# Design review: a helical minibinder against a (2Fe-2S)-binding protein

The target is a (2Fe-2S)-binding protein from Nostocaceae, and the sequence used may be a single domain of it. Proteins of this kind hold an iron-sulfur cluster through cysteines.

Target sequence: MPNVLIKPSGELIELPKNSALTLLEEVKETIIPFGCRAGACGACVIEVLEGTKNLTEAKYIEREFLTTLGYPEEYYRLACQCRLQGDITIQPVSS

Starting binder, 93 residues: GKKKFSDEEFDEMSMKLQIAVIKVQRGGPKALSKKDIEDLKEIKEHWPEFVELMKEEVERDKKHKRGKRFESFIRENEEMFEELLELVEELES

The predicted pose of the binder on its target:
């Protein structure tokens, strides 16, 4: 099962392949902030430190929104828009 | 007939609205690109269905400890969304 390592807390969470990352909110107390769950509030921006290719690819509108928010690099994602395909290491961004 | 948007379509429309809100807040209506306006026109065409889905999301989120954040997000932005949609109508003329 894929692993999600969350920094700086060090939490290690196992989720089934193709799980929505929003499941992190339900599995354990997490520092990843989830807001509207629809991508619109910008609260769930994460930095993918390792394993960017192990998340489902960002659609163009997610890229455009992240760029608008000030996060243009490909290692930024909206966690609520991601499905887990393999091991990742992530951390929240400050907002 | 009426058709619900998929979760993906709802998420995309929500992001398109917020992009437009942020651009207008920073630089006024002239900051909207041609693509932004086209996206807003599509959202306007389906506005009643989109609003219904927003209400459903609020009700779903009330069952979670974070439900107040989504309700607050919708309330704070609803007026701006409506102003944007009216603006798009004016730009079309």
């Amino acid at each position: 099962m894929p692993n999600v390592l969350i920094k700086p807390s060090g939490e290690l969470i196992e989720l089934p392949k193709n799980s929505a990352l929003t499941l992190l909110e339900e599995v354990k107390e997490t520092i990843i902030p989830f807001g509207c769950r629809a991508g619109a509030c910008g609260a769930c921006v994460i930095e993918v430190l390792e394993g960017t290719k192990n998340l489902t690819e960002a659609k163009y509108i997610e890229r455009e929104f992240l760029t608008t928010l000030g996060y243009p690099e490909e290692y930024y994602r909206l966690a609520c828009q991601c499905r887990l395909q393999g091991d990742i290491t992530i951390q929240p961004v400050s907002s | 007939g009426k058709k619900k948007f998929s979760d993906e379509e709802f998420d995309e429309m929500s992001m398109k609205l917020q992009i437009a809100v942020i651009k207008v807040q920073r630089g006024g209506p002239k900051a909207l690109s041609k693509k932004d306006i086209e996206d807003l026109k599509e959202i306007k065409e389906h506005w009643p269905e989109f609003v219904e889905l927003m209400k459903e999301e609020v009700e779903r989120d009330k069952k979670h400890k974070r439900g107040k954040r989504f309700e607050s997000f919708i309330r704070e932005n609803e007026e701006m969304f409506e102003e944007l949609l009216e603006l798009v109508e004016e730009l079309e003329s």

All structures and binding effects described here were computed by a prediction model; none was measured in a laboratory.

The site on the target had three parts. One was a loop of mostly small residues, from Gly35 to Cys41, with Arg37 as its charged member. Beside it lay an acidic patch, Glu25, Glu26 and Glu29. On the other side, a helical stretch offered Tyr60, Ile61, Phe65 and Thr68, with Lys59 at its edge and Gln81 nearby.

The binder met this surface with three helices. Helix 1 supplied Asp11, Glu12, Met15, Gln18, Ile19 and Ile22, which ran along the loop and the helical stretch. Helix 2 contributed little beyond Lys35 on the target's Tyr60. The loop before helix 3 placed His64 by Arg37 and Arg66 by Glu25, while Phe70 and Phe73 of helix 3 covered the small loop residues. Each candidate below was compared with the reference, meaning the best design so far.

## 1. E12D

Model output for E12D, a change in helix 1, indicated unaltered binding to the target. The reference stayed as it was. Glu12 had formed a salt bridge with the target's Lys59 and rested against Ile61, and Asp12 kept both contacts. The likely reason is that the shorter side chain still carried the negative charge that Lys59 favors.

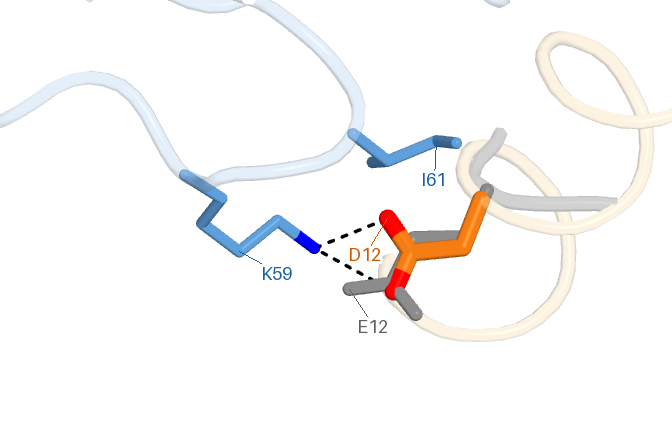
Close-up of E12D with the target's Lys59 and Ile61; the old side chain is gray, the new one orange and the target's residues blue. Throughout, dashed lines are the polar contacts of just the one model drawn; only those that persist from model to model count as bonds in the text.

## 2. E57R

With E57R, in helix 2, the binder may well bind the target just as before, so the reference was kept. Glu57 had no lasting contact with the target, and Arg57 only grazed Arg37 and Ala38. Elsewhere, the binder's Arg69 gained contact with Gly35 while its Arg66 lost Phe34. An arginine next to the target's Arg37 has no obvious charge partner there, which may be why so little changed.

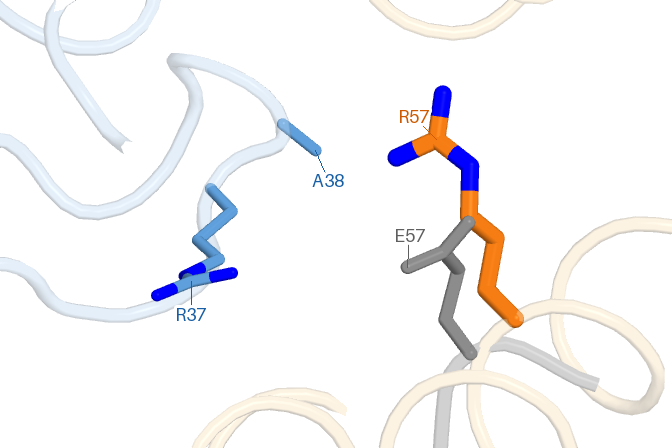
Close-up of E57R with the target's Arg37 and Ala38.

## 3. D39N

Regarding the target, the D39N variant was predicted to be as good a binder as the reference, which was not replaced. Position 39, in helix 2, touched nothing on the target before or after the change. Other contacts shifted: the binder's Glu57 formed a salt bridge with Arg37, and Arg60 came near that same residue with a like charge. Ser14 lost Ala40, and Met15 lost Gly39. Removing a charge that had no partner on the target probably cost little.

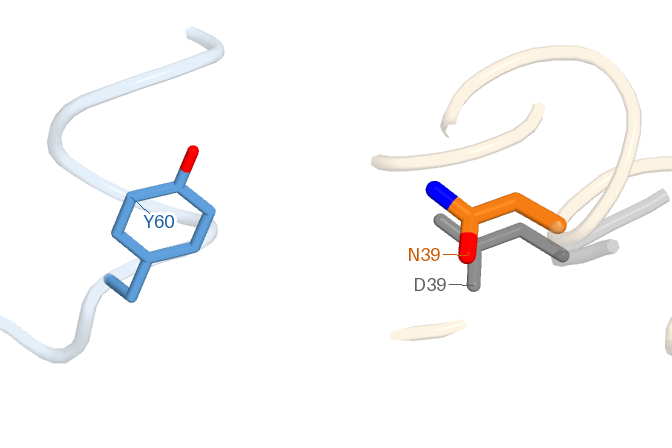
Close-up of D39N with the target's Tyr60.

## 4. I74F

Model output for I74F, in helix 3, indicated unaltered binding to the target, and the reference carried on. Neither Ile74 nor Phe74 reached the target. Two neighboring contacts disappeared, Ser14 with Ala40 and Phe73 with Cys41. The new ring was larger but found no target surface to cover, which fits the flat result.

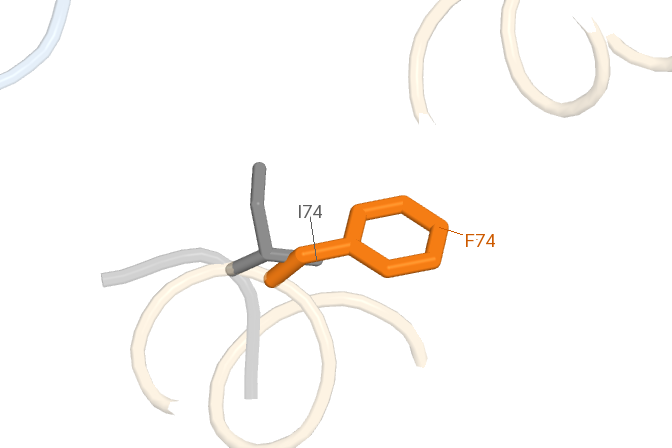
Close-up of I74F, where no target residue is close enough to be drawn.

## 5. K65P

With K65P, in the loop before helix 3, the binder may well bind the target just as before; the reference did not change. Neither Lys65 nor Pro65 had a steady contact with the target, and no other contact was altered. Nothing at the interface argued for a difference in either direction.

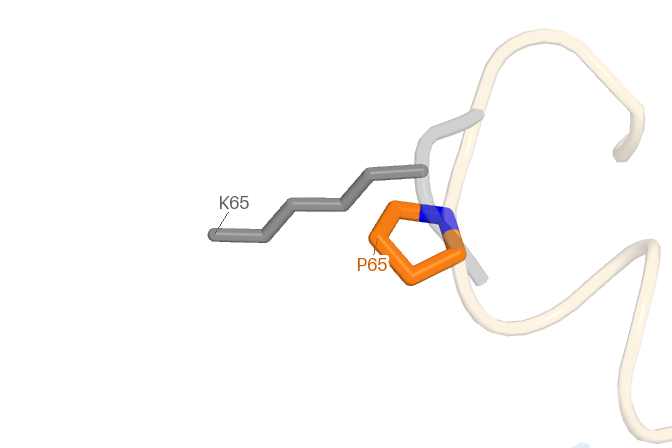
Close-up of K65P, with the old binder laid onto the new pose and no target residue close enough to be drawn.

## 6. S14G, K35R, H64R and M80K

Regarding the target, the variant combining S14G, K35R, H64R and M80K was predicted to be a better binder than the reference, and it became the new reference.

In helix 1, Gly14 retained only a faint touch on Ala40, where Ser14 had rested. In helix 2, Arg35 stayed against Tyr60 as Lys35 had. In the loop, His64 had hydrogen-bonded to Arg37; Arg64 lost that bond and lay against Arg37 despite the like charge. Position 80, in helix 3, had no contact either way.

Around them, Met15 gained Gln81, and Lys65 gained both packing on Glu26 and a side-chain hydrogen bond to its backbone. Phe10 lost Ala38, Arg66 lost Phe34 and Phe70 lost Cys36. Added positive charge near the acidic patch may have helped, but the four changes came together and none can be credited alone.

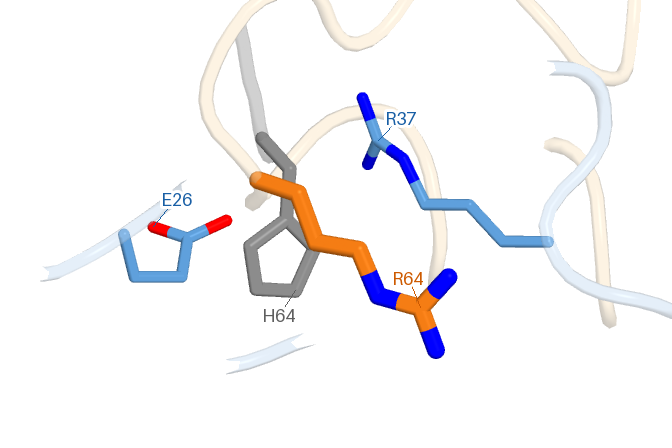
Close-up of H64R with the target's Glu26 and Arg37, the old binder laid onto the new pose.

## 7. R66Y

Model output for R66Y, in the loop, indicated unaltered binding to the target, and the four-change design remained the reference. Arg66 had made salt bridges with Glu25 and Glu29, plus a hydrogen bond from its own backbone to Arg37. Tyr66 gave these up, but packed on Glu25 and hydrogen-bonded to that residue's backbone through its side chain. Three contacts elsewhere also went: Met15 with Gln81, the Asp61 salt bridge with Arg37, and Lys65 with the backbone of Glu26. Tyrosine's aromatic surface and polar group may have offset the lost charge.

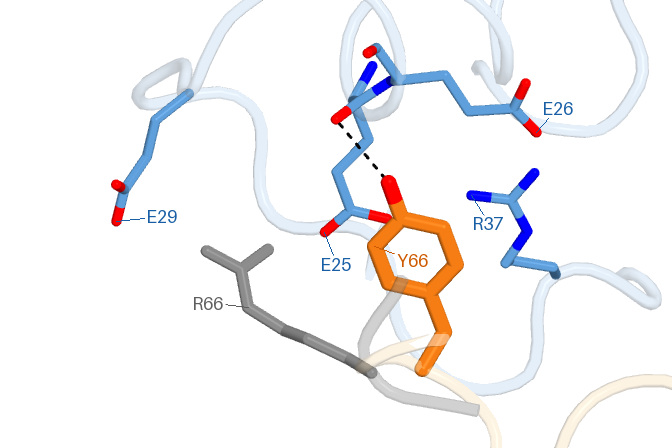
Close-up of R66Y with the target's Glu25, Glu26, Glu29 and Arg37.

## 8. E12F

With E12F, in helix 1, the binder may well bind the target just as before, and the reference was retained. In this reference Glu12 rested on Ile61 without its earlier salt bridge to Lys59. Phe12 covered both Ile61 and Lys59, and Met15 gained Leu78. The extra apolar contact suits Ile61, yet it brought no predicted gain, and the contacts do not show why.

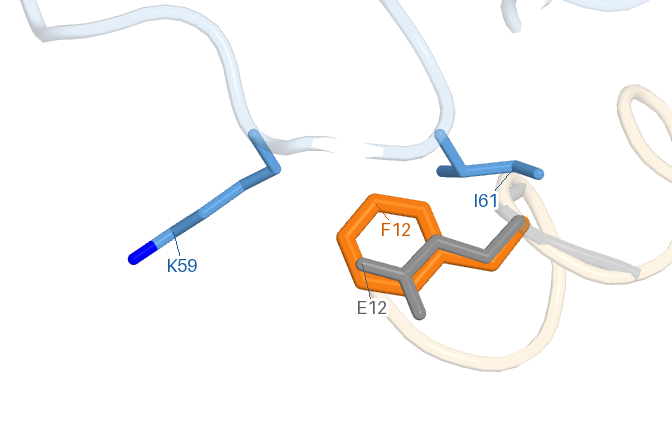
Close-up of E12F with the target's Lys59 and Ile61.

## 9. E57R

Regarding the target, the E57R variant, now built on the four-change design, was predicted to be a better binder than the reference, and it took over that role. Arg57 itself still only skimmed Arg37 and Ala38. The visible gains were in the nearby loop: Arg64 formed a salt bridge with Glu26, and Arg66 packed on Glu25 and hydrogen-bonded to its backbone. The same change had been neutral in the starting design, so its effect seems to depend on its surroundings. Replacing an acidic residue with a basic one may suit this acidic side of the target, though Arg57's own contacts do not prove it.

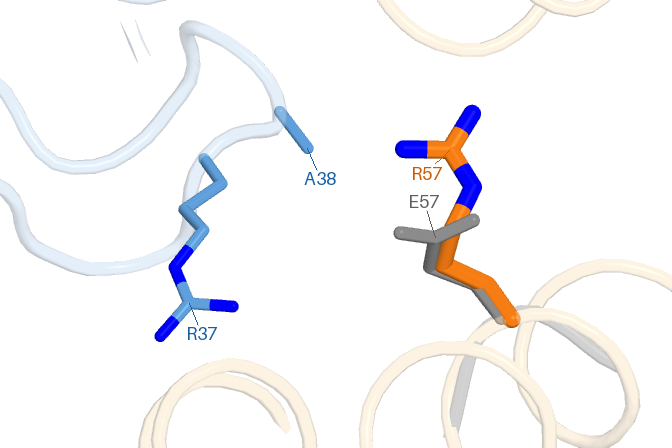
Close-up of E57R with the target's Arg37 and Ala38.

## 10. E8L, I19F, R69K and F73L

Model output for the combination of E8L, I19F, R69K and F73L indicated severely impaired binding to the target, so the reference stood. The model did not settle on a trustworthy arrangement, and the new contacts cannot be read.

What was at stake is clearer. Glu8 had a salt bridge with Lys59, and Ile19 packed on Ile61, Glu64 and Phe65. Arg69 joined Glu25 by a salt bridge and Phe34 through a backbone hydrogen bond, and Phe73 covered Cys36, Ala40 and Cys41. The group disturbed charged and apolar contacts at once, and nothing here separates their effects.

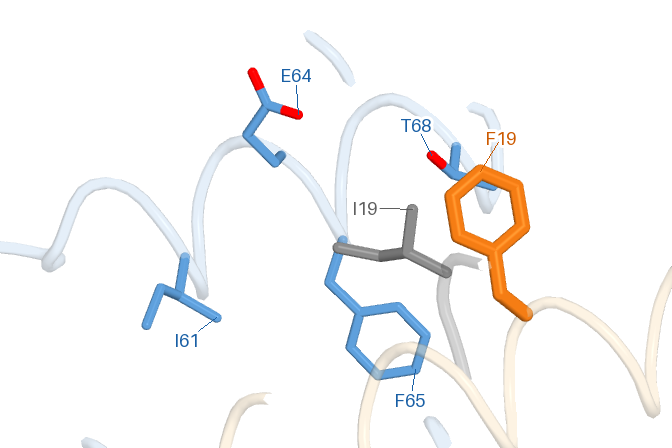
Close-up of I19F with the target's Ile61, Glu64, Phe65 and Thr68.

## 11. D11T

With D11T, in helix 1, the binder may well bind the target less avidly, and the reference was kept. Asp11 had packed on Ala38 and hydrogen-bonded to Gln81. Thr11 lost both and instead hydrogen-bonded to the backbone of Ala38. The Asp61 salt bridge with Arg37 vanished as well. The new hydrogen bond apparently did not make up for losing the polar link to Gln81.

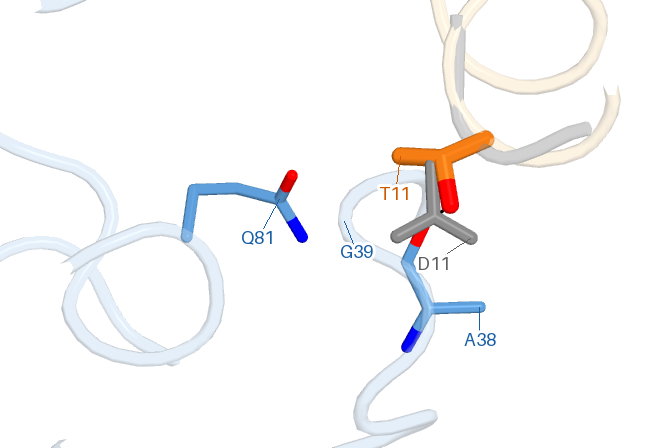
Close-up of D11T with the target's Ala38, Gly39 and Gln81.

## 12. D11S, R35K, R66Y and R69E

Regarding the target, the variant with D11S, R35K, R66Y and R69E was predicted to be a worse binder than the reference, which stayed in place.

Ser11 kept Ala38 but exchanged Gln81 for the backbone of Ala38. Lys35 lost its hold on Tyr60. Tyr66 packed on Glu25, Pro33 and Phe34, without the salt bridge of Arg66. Glu69 lost every steady contact that Arg69 had made, including its salt bridge with Glu25. Phe10 gained Ala38, while Arg64 traded its salt bridge with Glu26 for the backbone of Gly35, and Asp61 lost Arg37. A negative charge at position 69 is a poor match for Glu25, but the shared result cannot be pinned on it.

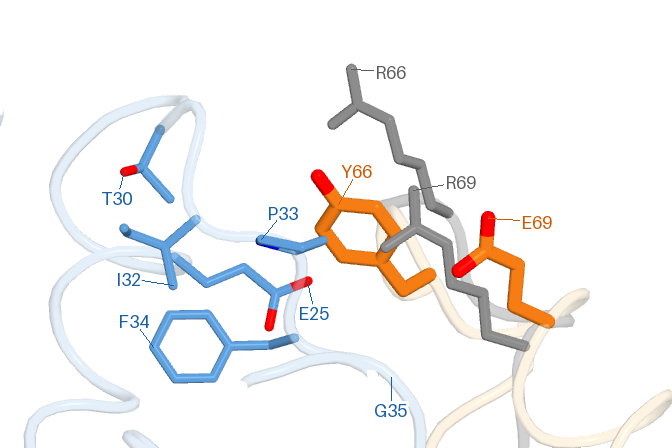
Close-up of R66Y and R69E with the target's Glu25, Thr30, Ile32, Pro33, Phe34 and Gly35, the old binder laid onto the new pose.

## 13. E12L, R64S, R66Q and R69Y

Model output for the combination of E12L, R64S, R66Q and R69Y indicated severely impaired binding to the target, and the reference was unchanged.

Leu12 still rested on Ile61. Ser64 lost everything Arg64 had held, including its hydrogen bond to Thr22 and salt bridge with Glu26. Gln66 hydrogen-bonded to Glu25 and touched Phe34, but had no charge to offer. Tyr69 packed on Gly35 and Cys41 without the salt bridge to Glu25. Phe10 gained Ala38, and Asp61 lost Arg37. Three arginines facing an acidic patch were removed together, a plausible cause, though their shares remain unknown.

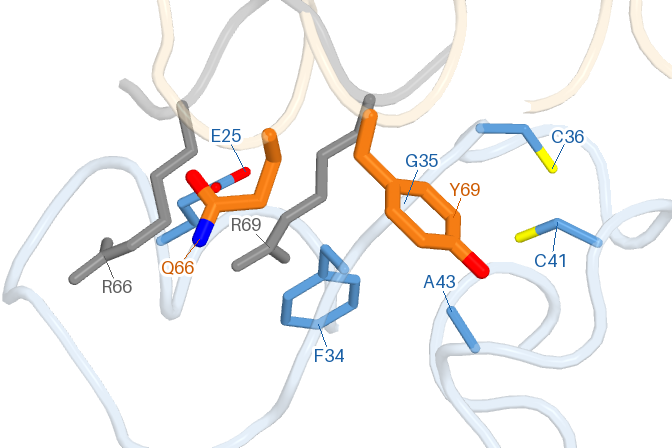
Close-up of R69Y and R66Q with the target's Glu25, Phe34, Gly35, Cys36, Cys41 and Ala43, the old binder laid onto the new pose.

## 14. R26Q

With R26Q, near the end of the helix 1 contacts, the binder may well bind the target just as before; the reference was not replaced. Arg26 had hydrogen-bonded to the backbone of Thr68, and Gln26 made no steady contact. Arg66 also lost its packing on Glu25. The lost hydrogen bond seems to have contributed little to the predicted binding.

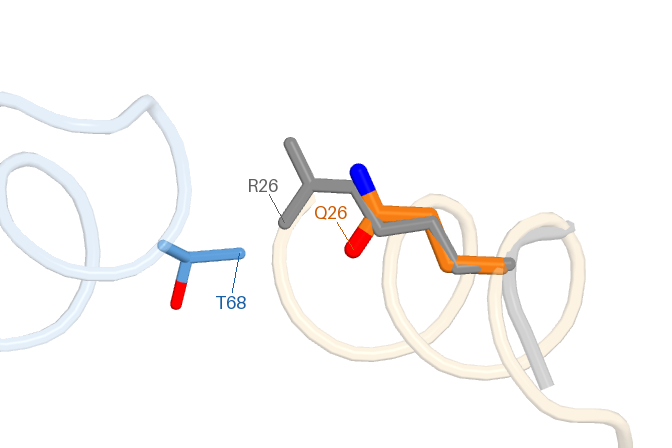
Close-up of R26Q with the target's Thr68.

## 15. D11I

Regarding the target, the D11I variant was predicted to be a far worse binder than the reference, which was kept. Ile11 still packed on Ala38 but lost the hydrogen bond to Gln81, and Arg64 lost its salt bridge with Glu26. An apolar side chain cannot replace a polar link to Gln81, which probably explains part of the drop.

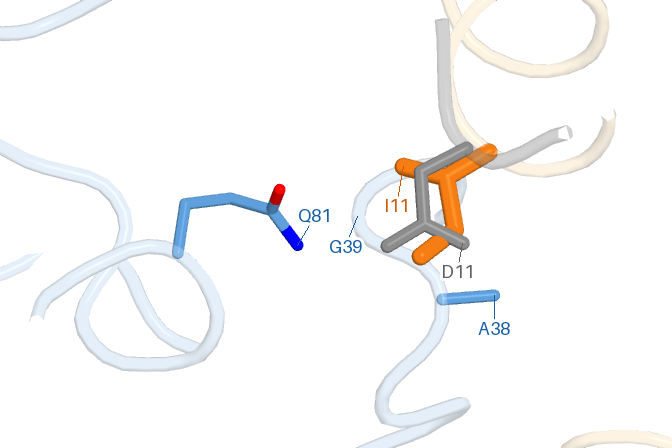
Close-up of D11I with the target's Ala38, Gly39 and Gln81.

## 16. R66Y

Model output for R66Y, this time with Arg57 present, indicated improved binding to the target, and the candidate became the reference. Tyr66 gave up the salt bridge with Glu25 and the side-chain hydrogen bond to its backbone. It kept its packing on Glu25 and its own backbone's hydrogen bond to Arg37, which had been lost when this change was made without Arg57. Tyrosine's aromatic surface may suit this spot, but the contacts alone do not explain the gain.

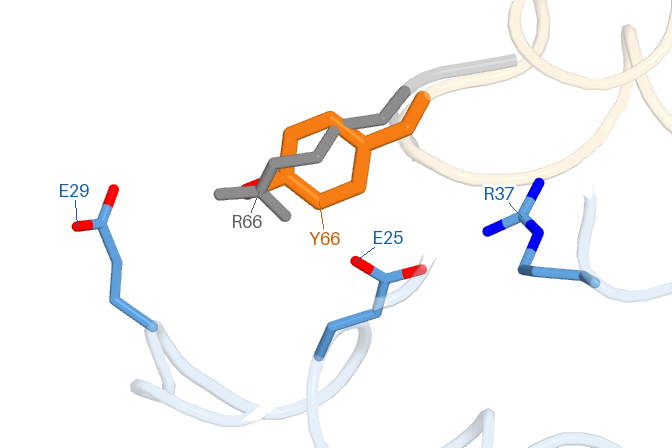
Close-up of R66Y with the target's Glu25, Glu29 and Arg37.

## The final design

The last reference was the best design overall, and was predicted to bind far better than the start. It carried S14G, K35R, E57R, H64R, R66Y and M80K.

Final binder: GKKKFSDEEFDEMGMKLQIAVIKVQRGGPKALSKRDIEDLKEIKEHWPEFVELMKERVERDKKRKYGKRFESFIRENEEKFEELLELVEELES

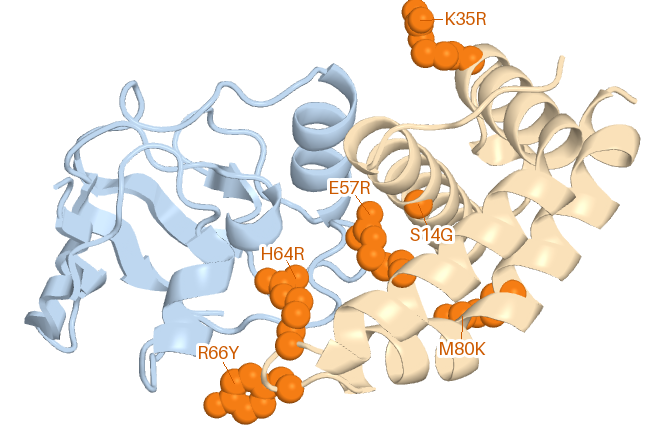
The whole final complex, with the target pale blue, the binder pale orange and the side chains that differ from the start shown as orange spheres.

## What this target wants from a binder

The predictions favor a helix 1 that keeps Asp11. Thr and Ile each did worse there alone, Ser did worse within a group, and all three lost the hydrogen bond to the target's Gln81. Position 12 is forgiving: Asp and Phe were both neutral, and Leu was seen only in a failing group. Arg26 also appears replaceable, at least by Gln.

Facing the target's Glu25 and Glu26, the predictions favor arginine at 64 and 69, but with less certainty. Arg64 arrived in a successful group, and its loss came in a failing one. Lys, Glu and Tyr at 69 all appeared in groups that did worse. Position 66 accepts tyrosine, which helped once Arg57 was in place. Arg57 in turn helped only after the first group of changes, so both are worth retesting whenever the background changes.

Apolar Met15 and Ile19 cover Ile61 and Phe65, while Phe73 covers the small loop residues around Ala40. These are sensible to keep, although Met15 was never changed and the other two were altered only within one failing group. What to avoid, on present predictions, is an apolar residue at 11, and stripping several arginines from the acidic side at once.